Mutational analysis of a nanobody designed against an Aliagarivorans Dabb family protein

The target was a Dabb family protein from Aliagarivorans: MTPQAPPRIRHVLFIRFKPEVEFDQIVAVMLEFLELRRRIAGIEAVEWGSNNSPEGLDKGYTHVVEVTFIDEQARDAYLPHPEHECFKTLFVPLLDDIIVMDFNLPS

The starting nanobody (VHH), numbered sequentially along its chain, was: QVQLQESGGGLVQPGGSLRLSCAASGSILDAIFLGWYRQAPGKQRELVAAILNQVQPEYADSVKGRFTISRDNAKNTVYLQMNSLKPEDTAVYYCTAKPSGSTDNYWGQGTQVTVSS

Predicted complex (target, then binder):
Amino acid sequence: MTPQAPPRIRHVLFIRFKPEVEFDQIVAVMLEFLELRRRIAGIEAVEWGSNNSPEGLDKGYTHVVEVTFIDEQARDAYLPHPEHECFKTLFVPLLDDIIVMDFNLPS
Amino acid sequence: QVQLQESGGGLVQPGGSLRLSCAASGSILDAIFLGWYRQAPGKQRELVAAILNQVQPEYADSVKGRFTISRDNAKNTVYLQMNSLKPEDTAVYYCTAKPSGSTDNYWGQGTQVTVSS
């Protein structure tokens, strides 16, 4: 039986920005988020979008970011990474609220 | 260095359409951000449409459903299709691009759009 590779990790952010945050500020910080893939090893993808769910169940969250890590070790190294800490100085002040969930991706 | 040149502006009546073009002299096809800003007299420049990560269009609420940003990779050109134009769309429109890893955007010189009856 061949050992399976460690599972990839999906790191999901549901974001509500402060009401005064403008469209161009959101785009600017999301560009910096996308750039983390270049700056931090072990990020397979960074994807984001504006919420367009029609069901009325979004609880006021307006944006989603998904980060896919190559494995749990990459996620664990990302969290304290200096580039991630630098990014948070730009991102966190814009937030009204955030929900973060991580899970293993199936092979 | 990338140089950007806008064209396609002009005078149009309310309800009309214009298509802006932004031709690039250097490769912008791998840019993490391609965008259109506008600046009306006496106002701050505002982002109206962008393509992020080469594929994802995003729009300011004021233009959603009326404006469409697109790109033509073969022509190294970014477009802004503007439909159902209103007098409040009157502004100088600037094309911009940010290559991945760059600290600065490249900017065009702008093209005037005037919506007036």
């Amino acid at each position: 039986m061949t050992p399976q590779a460690p599972p990839r990790i999906r790191h999901v952010l549901f974001i509500r920005f402060k009401p005064e945050v403008e469209f161009d500020q959101i785009v600017a910080v999301m560009l910096e988020f996308l750039e983390l893939r270049r700056r931090i090893a072990g990020i397979e993808a960074v994807e984001w979008g504006s919420n367009n769910s029609p069901e009325g169940l979004d609880k006021g969250y307006t944006h989603v970011v998904e980060v896919t890590f190559i494995d749990e070790q990459a996620r664990d190294a990302y969290l304290p990474h200096p580039e991630h800490e630098c990014f948070k100085t730009l991102f966190v002040p814009l937030l009204d609220d955030i929900i973060v969930m991580d899970f293993n991706l199936p092979s | 260095q990338v140089q950007l040149q806008e064209s396609g502006g002009g005078l149009v009546q309310p309800g009309g359409s214009l298509r802006l073009s932004c031709a690039a002299s250097g490769s912008i096809l791998d840019a993490i951000f391609l965008g259109w800003y506008r600046q009306a007299p006496g106002k701050q420049r505002e982002l109206v449409a962008a393509i992020l990560n080469q594929v994802q269009p995003e729009y300011a609420d004021s233009v959603k459903g009326r404006f469409t940003i697109s790109r033509d990779n073969a022509k190294n050109t970014v477009y802004l299709q503007m439909n159902s134009l209103k007098p409040e769309d009157t502004a100088v429109y600037y094309c911009t691009a940010k290559p991945s890893g760059s600290t600065d955007n490249y900017w065009g010189q702008g093209t005037q759009v005037t919506v007036s009856s």

All structures and binding outcomes described here are predictions, with no experimental measurements behind them.

In round 1, the binder carried L52S+Q56F+Y59N in CDR2 and was predicted to bind far less readily than the starting design, which remained the reference. Binder L52 had rested against target V27, L31, L34 and W48, whereas serine only grazed L34 and W48. F56 made less contact with target W48 than glutamine had, and position 59 stayed at the edge of target F23. Binder I32 and N53 also lost packing, suggesting a wider loosening around this hydrophobic patch.

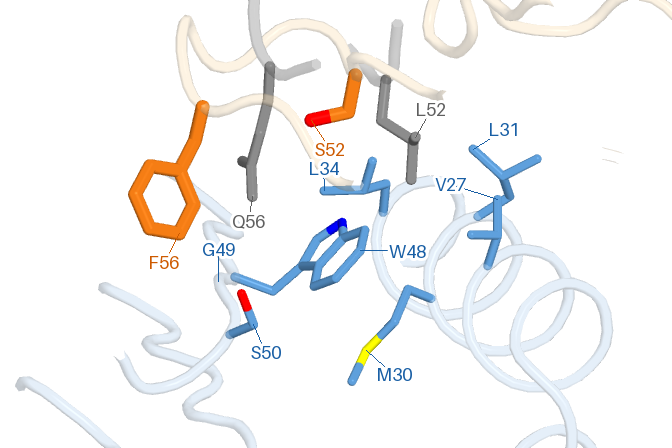
L52S and Q56F near target V27, L31, L34 and W48, with old side chains in gray, new ones in orange and target residues in blue. Here and below, any dashes link polar atoms that lie close in one sampled model; the discussion ignores those that don't recur across predictions.

The modeled complex in round 2 suggested that N53Y loosened binding, and the mutation was dropped. Tyrosine kept the contact with target L34 and added a hydrogen bond to target E35, but binder S100 and G101 lost theirs to that glutamate. The new bond may therefore have come at the expense of CDR3.

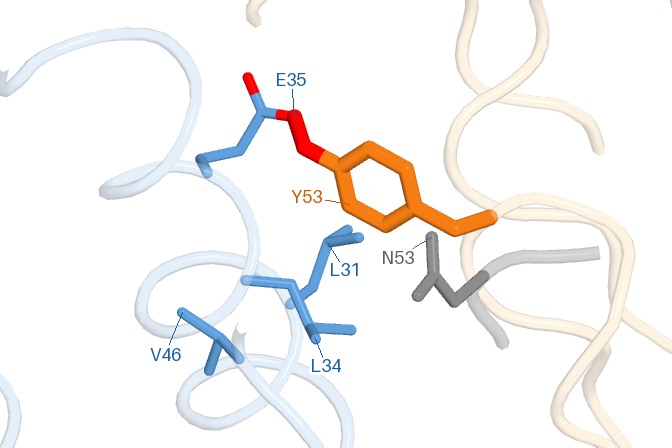
N53Y with target L31, L34, E35 and V46.

In round 3, P99E in CDR3 made the design a better predicted binder, and it became the reference. Proline and glutamate both lay at the fringe of target E35, so the contacts did not explain the gain.

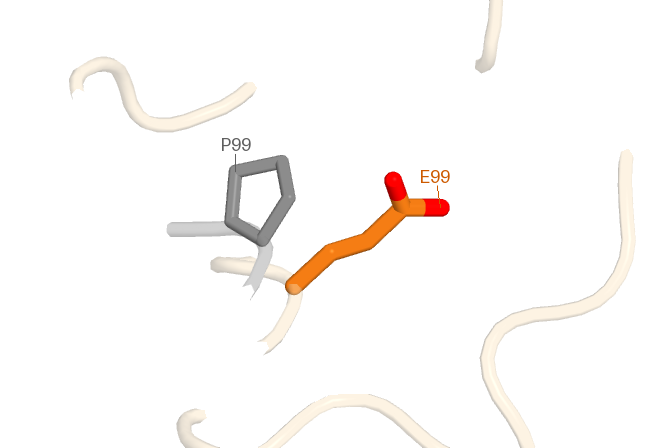
P99E, with no target residue near enough to be drawn.

With L52Y in round 4, computed binding dropped, and leucine was retained. Tyrosine kept the packing against target W48 but gave up that against V27, L31 and L34. A flat aromatic ring probably fitted this patch less well than a branched aliphatic side chain.

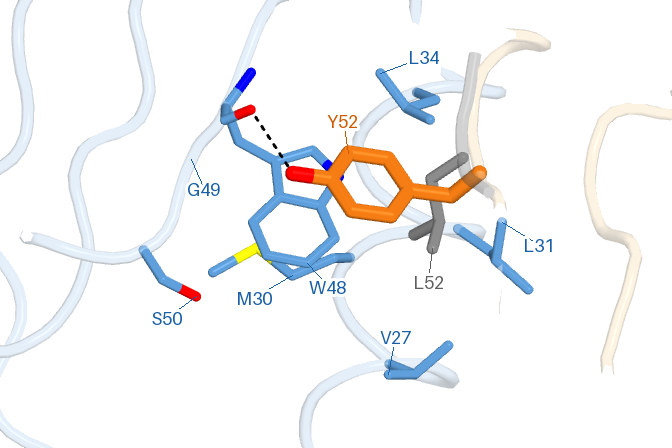
L52Y with target V27, L31, L34 and W48.

The L52I+N53E+Q56H variant of round 5, modeled with the target, appeared to be a stronger binder and became the reference. Binder E53 stayed against target L34 and added a salt bridge to R37, which neutral asparagine could not form. Where Q56 had only skimmed the surface in the preceding reference, H56 lay against target W48 and hydrogen-bonded to its backbone. I52 held target L31 and W48 but no longer V27 or L34. The new polar contacts plausibly helped, although no mutation was tested alone.

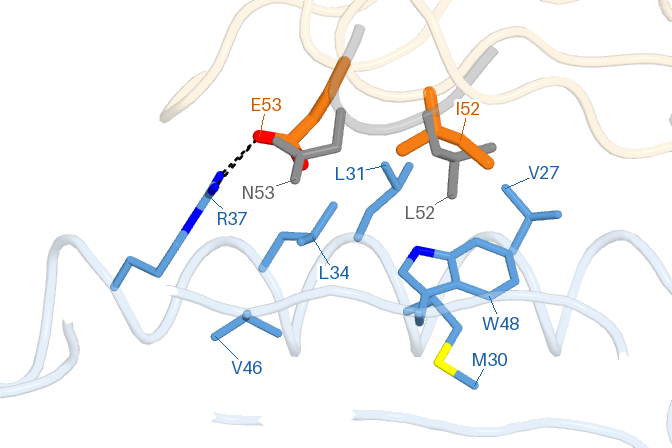
L52I and N53E with target L31, L34, R37 and W48.

After I32L+P57T in round 6, predicted affinity was higher, and both mutations were carried forward. In CDR1, L32 covered target L31, L34 and E35 just as isoleucine had. Position 57 had no stable target contact before or after, and binder E58 lost a hydrogen bond to the backbone of target S50. These contacts offered no reason for the improvement.

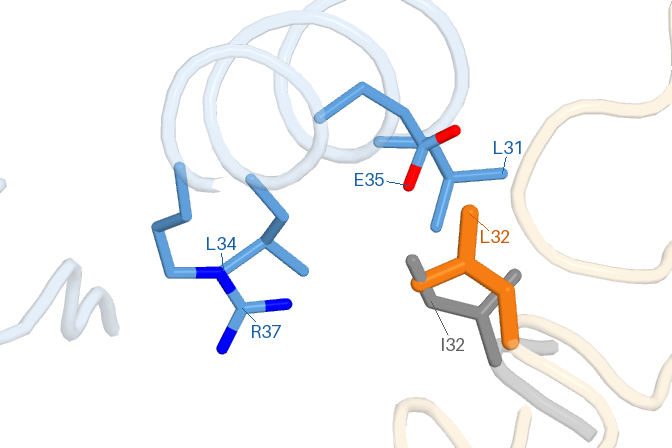
I32L with target L31, L34, E35 and R37.

Carrying E53I+K98R in round 7, the binder was expected to engage the target less readily, and the reference stood. Isoleucine preserved the packing against target L34 but lost the salt bridge to R37. In CDR3, R98 formed a salt bridge with target E32, which lysine had only brushed. The new ion pair apparently did not make up for the other effects of these mutations.

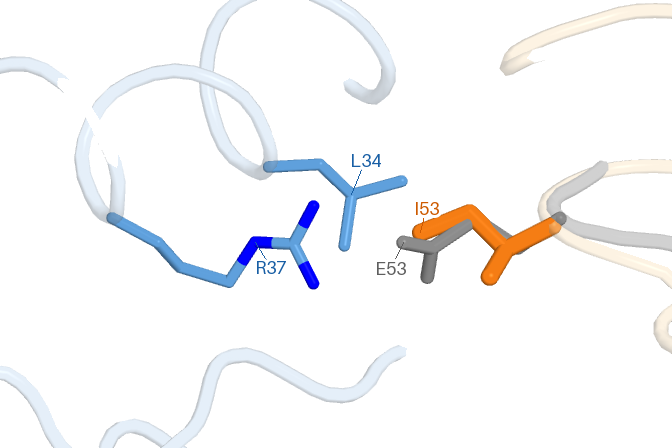
E53I with target L34 and R37.

The model for round 8 suggested that the reversion L32I left binding about the same, and L32 was kept. Either side chain sat against target L31, L34 and E35. Because this variant still contained T57, the gain in round 6 more likely came from P57T, perhaps through an effect on the CDR2 backbone.

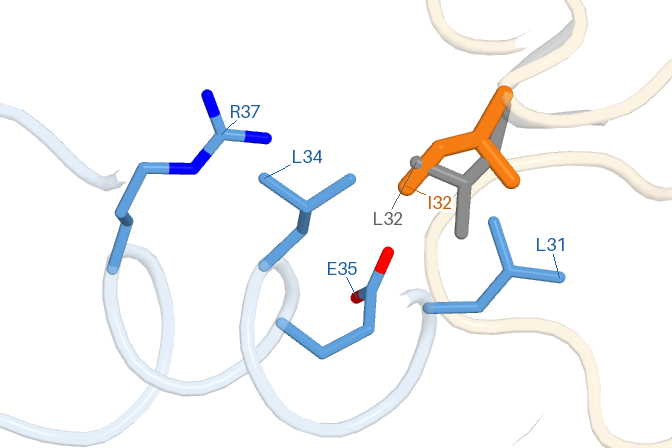
L32I with target L31, L34, E35 and R37.

In round 9, L32Y+E53A+K98R made the binder far inferior to the reference in predicted binding. Y32 kept the contacts of leucine and added a hydrogen bond to target E35, while R98 again paired with target E32. A53 lost the salt bridge to target R37 and most of the contact with L34. The larger loss than in round 7 could reflect the smaller residue at 53, the bulkier one at 32, or both.

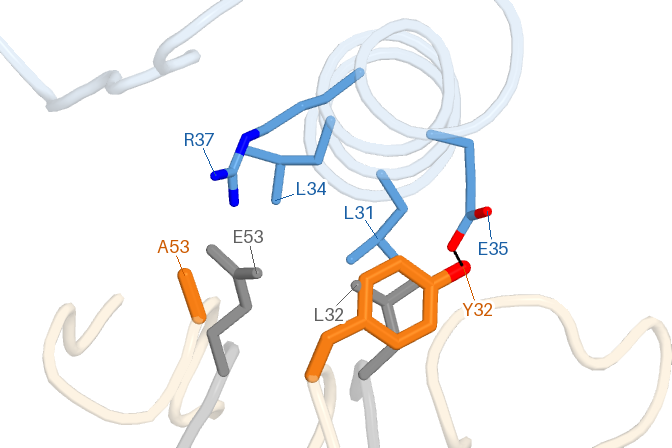
L32Y and E53A with target L31, L34, E35 and R37.

Given L32V+E53L+Y59F in round 10, predicted binding fell steeply, and the variant was discarded. The binder could not be placed reliably on the target, so no new contacts could be interpreted. Leucine at 53 lacked the charge that had paired with target R37, but its share of the loss was unknown.

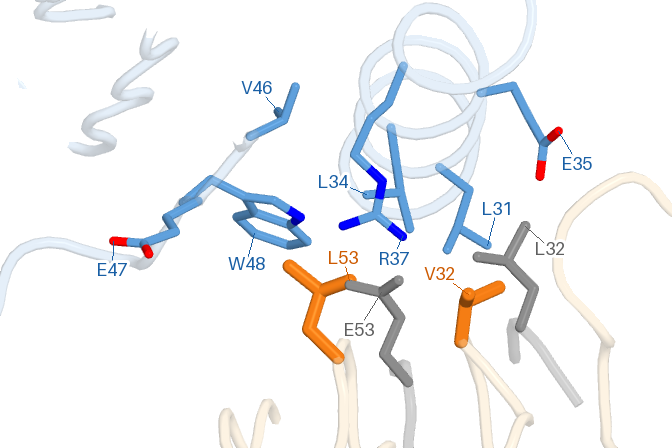
L32V and E53L with target L31, L34, E35 and R37.

The E58K variant of round 11 appeared to be a weaker binder in the model and was not retained. Lysine still lay along target F23 and W48 but lost the hydrogen bond to S50, and binder H56 no longer packed against target W48. Packing alone thus seemed insufficient at position 58, where glutamate also offered a hydrogen-bond acceptor.

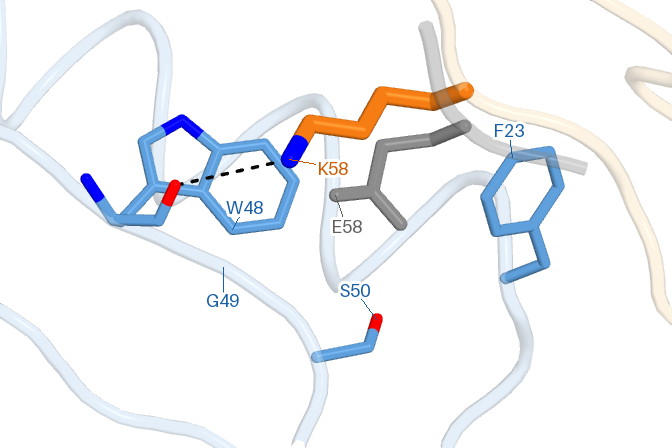
E58K with target F23, W48, G49 and S50.

After L32F+H56N+Y59D in round 12, computed affinity was much lower, and the reference was unchanged. F32 contacted the same target residues as leucine. N56 exchanged packing against target W48 for a hydrogen bond to its backbone, and D59, like tyrosine, scarcely reached target F23. The lost packing may have contributed, but these modest changes did not clearly account for so large a drop.

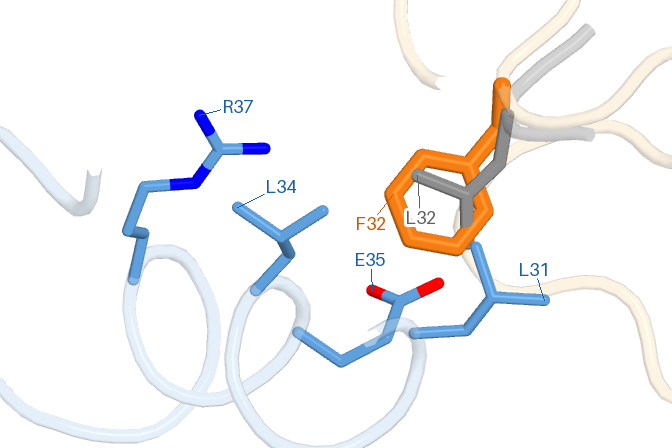
L32F with target L31, L34, E35 and R37.

With L32T+I52Y in round 13, the binder was predicted to bind far less readily, and neither mutation was kept. The smaller, polar T32 made only glancing contact with target L31, E35 and R38. Y52 traded target L31 for L34 and hydrogen-bonded to W48, while binder E58 gained a bond to the backbone of target S50. However, binder H56 lost its packing against target W48, and binder S100 and G101 lost their bonds to target E35. As in round 2, new hydrogen bonds apparently failed to offset disruption elsewhere.

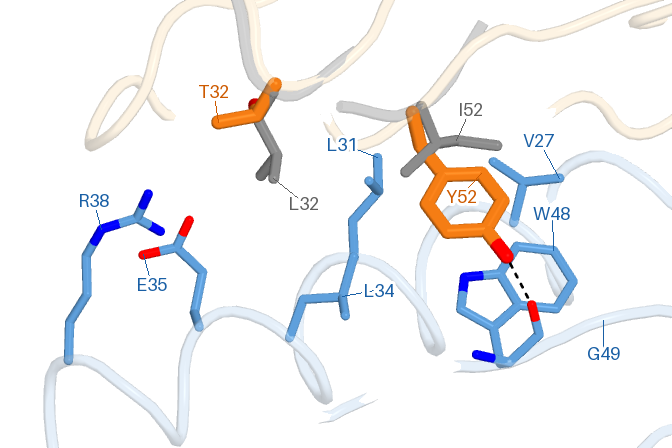
I52Y and L32T with target L31, L34, E35, R38 and W48.

The modeled complex in round 14 indicated that G101A made little difference to binding, so glycine stayed. Alanine kept the backbone hydrogen bond to target E35 and added packing against L31, E32 and E35, while binder K98 settled against target L31. In exchange, binder L32 lost its packing against target L34, and S100 its bond to target E35. The gains and losses may have canceled.

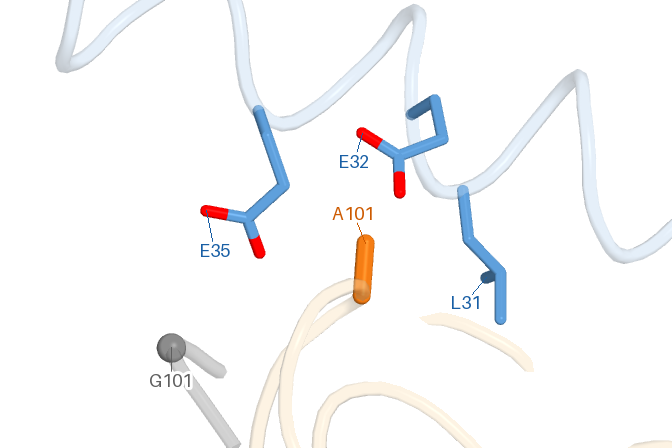
G101A with target L31, E32 and E35, the old binder superimposed on the new pose.

In round 15, F33G+E53L+Y59S gave a far poorer predicted binder than the reference. Glycine removed the CDR1 ring that had covered target V27 and L31, and L53 kept target L34 but lost the salt bridge to R37. Position 59 remained marginal to target F23. Binder H56 gained packing against target G49, and E58 a bond to the backbone of target S50, but the missing ring and charge probably mattered more.

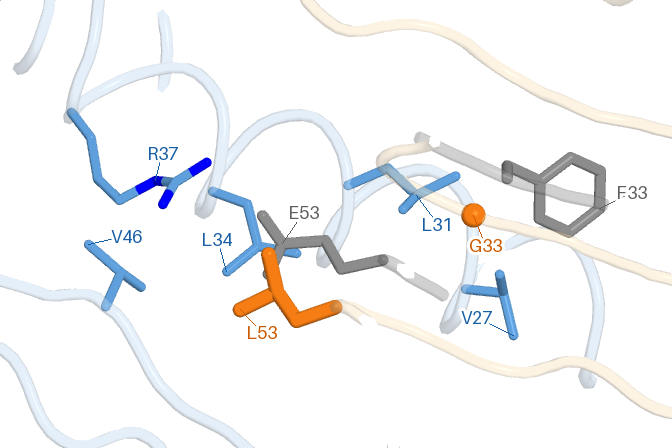
E53L and F33G with target V27, L31, L34 and R37.

With I52S+E58S+G101D in round 16, computed binding dropped sharply, and the set was rejected. S52 lost the packing of isoleucine against target L31 and W48. S58 still met target F23 and W48 but no longer bonded to S50. D101 retained the backbone hydrogen bond to target E35 while placing a negative charge beside that glutamate. Each change was a plausible liability, and their effects could not be separated.

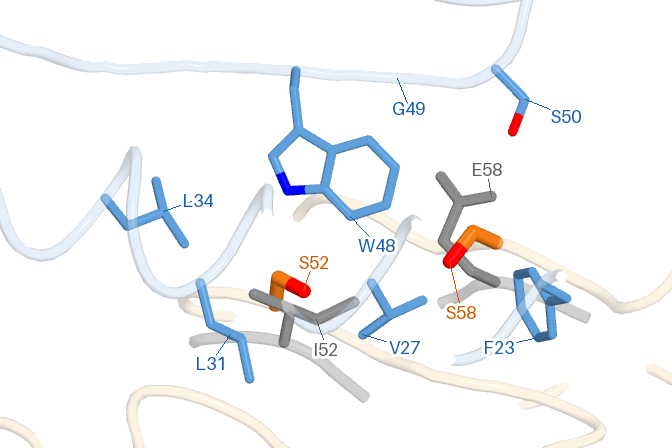
E58S and I52S with target F23, L31, L34, W48 and S50.

The E58L+Y59F+S100A variant of round 17 was modeled as a much weaker binder and was set aside. L58 preserved packing against target F23 and W48, but its side chain could not hydrogen-bond to S50, and A100 lacked the hydroxyl that had engaged target E35. F59 stayed peripheral to target F23. The lost polar contacts likely outweighed a new hydrogen bond between binder E53 and target W48.

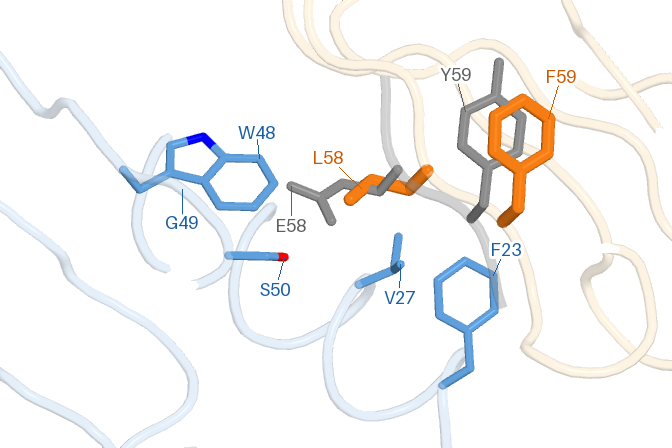
E58L and Y59F with target F23, V27, W48 and S50.

After H56Y+Y59F+S100N in round 18, predicted affinity was far lower, and the reference was kept. Y56 only brushed target E47 and W48, N100 lost the hydrogen bond to target E35, and F59 again hardly reached target F23. Although binder I52 gained packing against target V27, the larger side chains at 56 and 100 may have fitted their sites poorly.

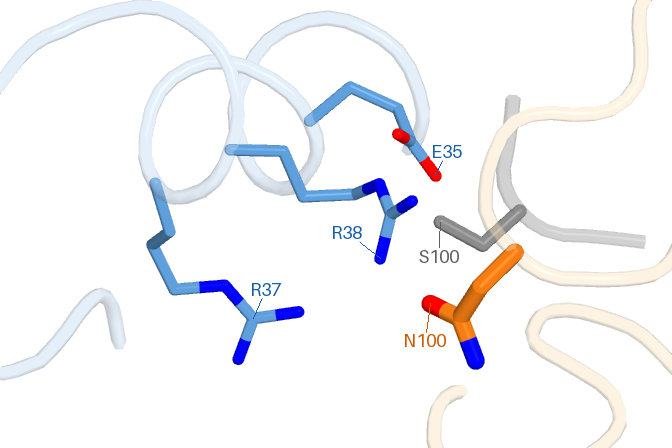
S100N with target E35, R37 and R38.

The best design overall was that of round 6, which carried I32L+L52I+N53E+Q56H+P57T+P99E. It was predicted to bind far better than the starting nanobody, and its interface was modeled with confidence.

Its sequence was: QVQLQESGGGLVQPGGSLRLSCAASGSILDALFLGWYRQAPGKQRELVAAIIEQVHTEYADSVKGRFTISRDNAKNTVYLQMNSLKPEDTAVYYCTAKESGSTDNYWGQGTQVTVSS

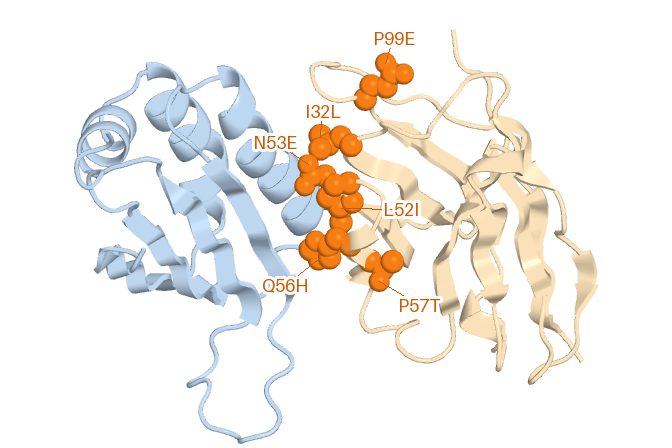
The final complex, with the target in pale blue, the binder in pale orange and side chains that differ from the start as orange spheres.

Taken together, the predictions favored a binder that covered the hydrophobic surface formed by target F23, V27, L31, L34 and W48. On the binder, this meant leucine or isoleucine at 32 and 52, the ring of F33 over target V27 and L31, and H56 against target W48. The unmutated framework residues Y37, L47 and A60 extended the interface over target F23, D24 and V27.

Around that core, the predictions favored matched polar partners: binder E53 for a salt bridge to target R37, binder E58 for both packing and a hydrogen bond to target S50, and the binder S100 hydroxyl and G101 backbone for target E35. Binder E99, and probably T57, were preferred to the original prolines for reasons the contacts did not reveal.

The predictions disfavored tyrosine at binder positions 52 and 53 and lysine at 58, each tested alone. Evidence from combined mutations also argued against serine at 52, aromatic or smaller residues at 32, loss of F33 or the charge at 53, and an acidic residue at 101. Every replacement of binder Y59 accompanied a large predicted loss despite its slight target contact, although none was tested in isolation. New hydrogen bonds or salt bridges generally brought no predicted benefit when the existing ones to target E35, R37 or S50 were sacrificed.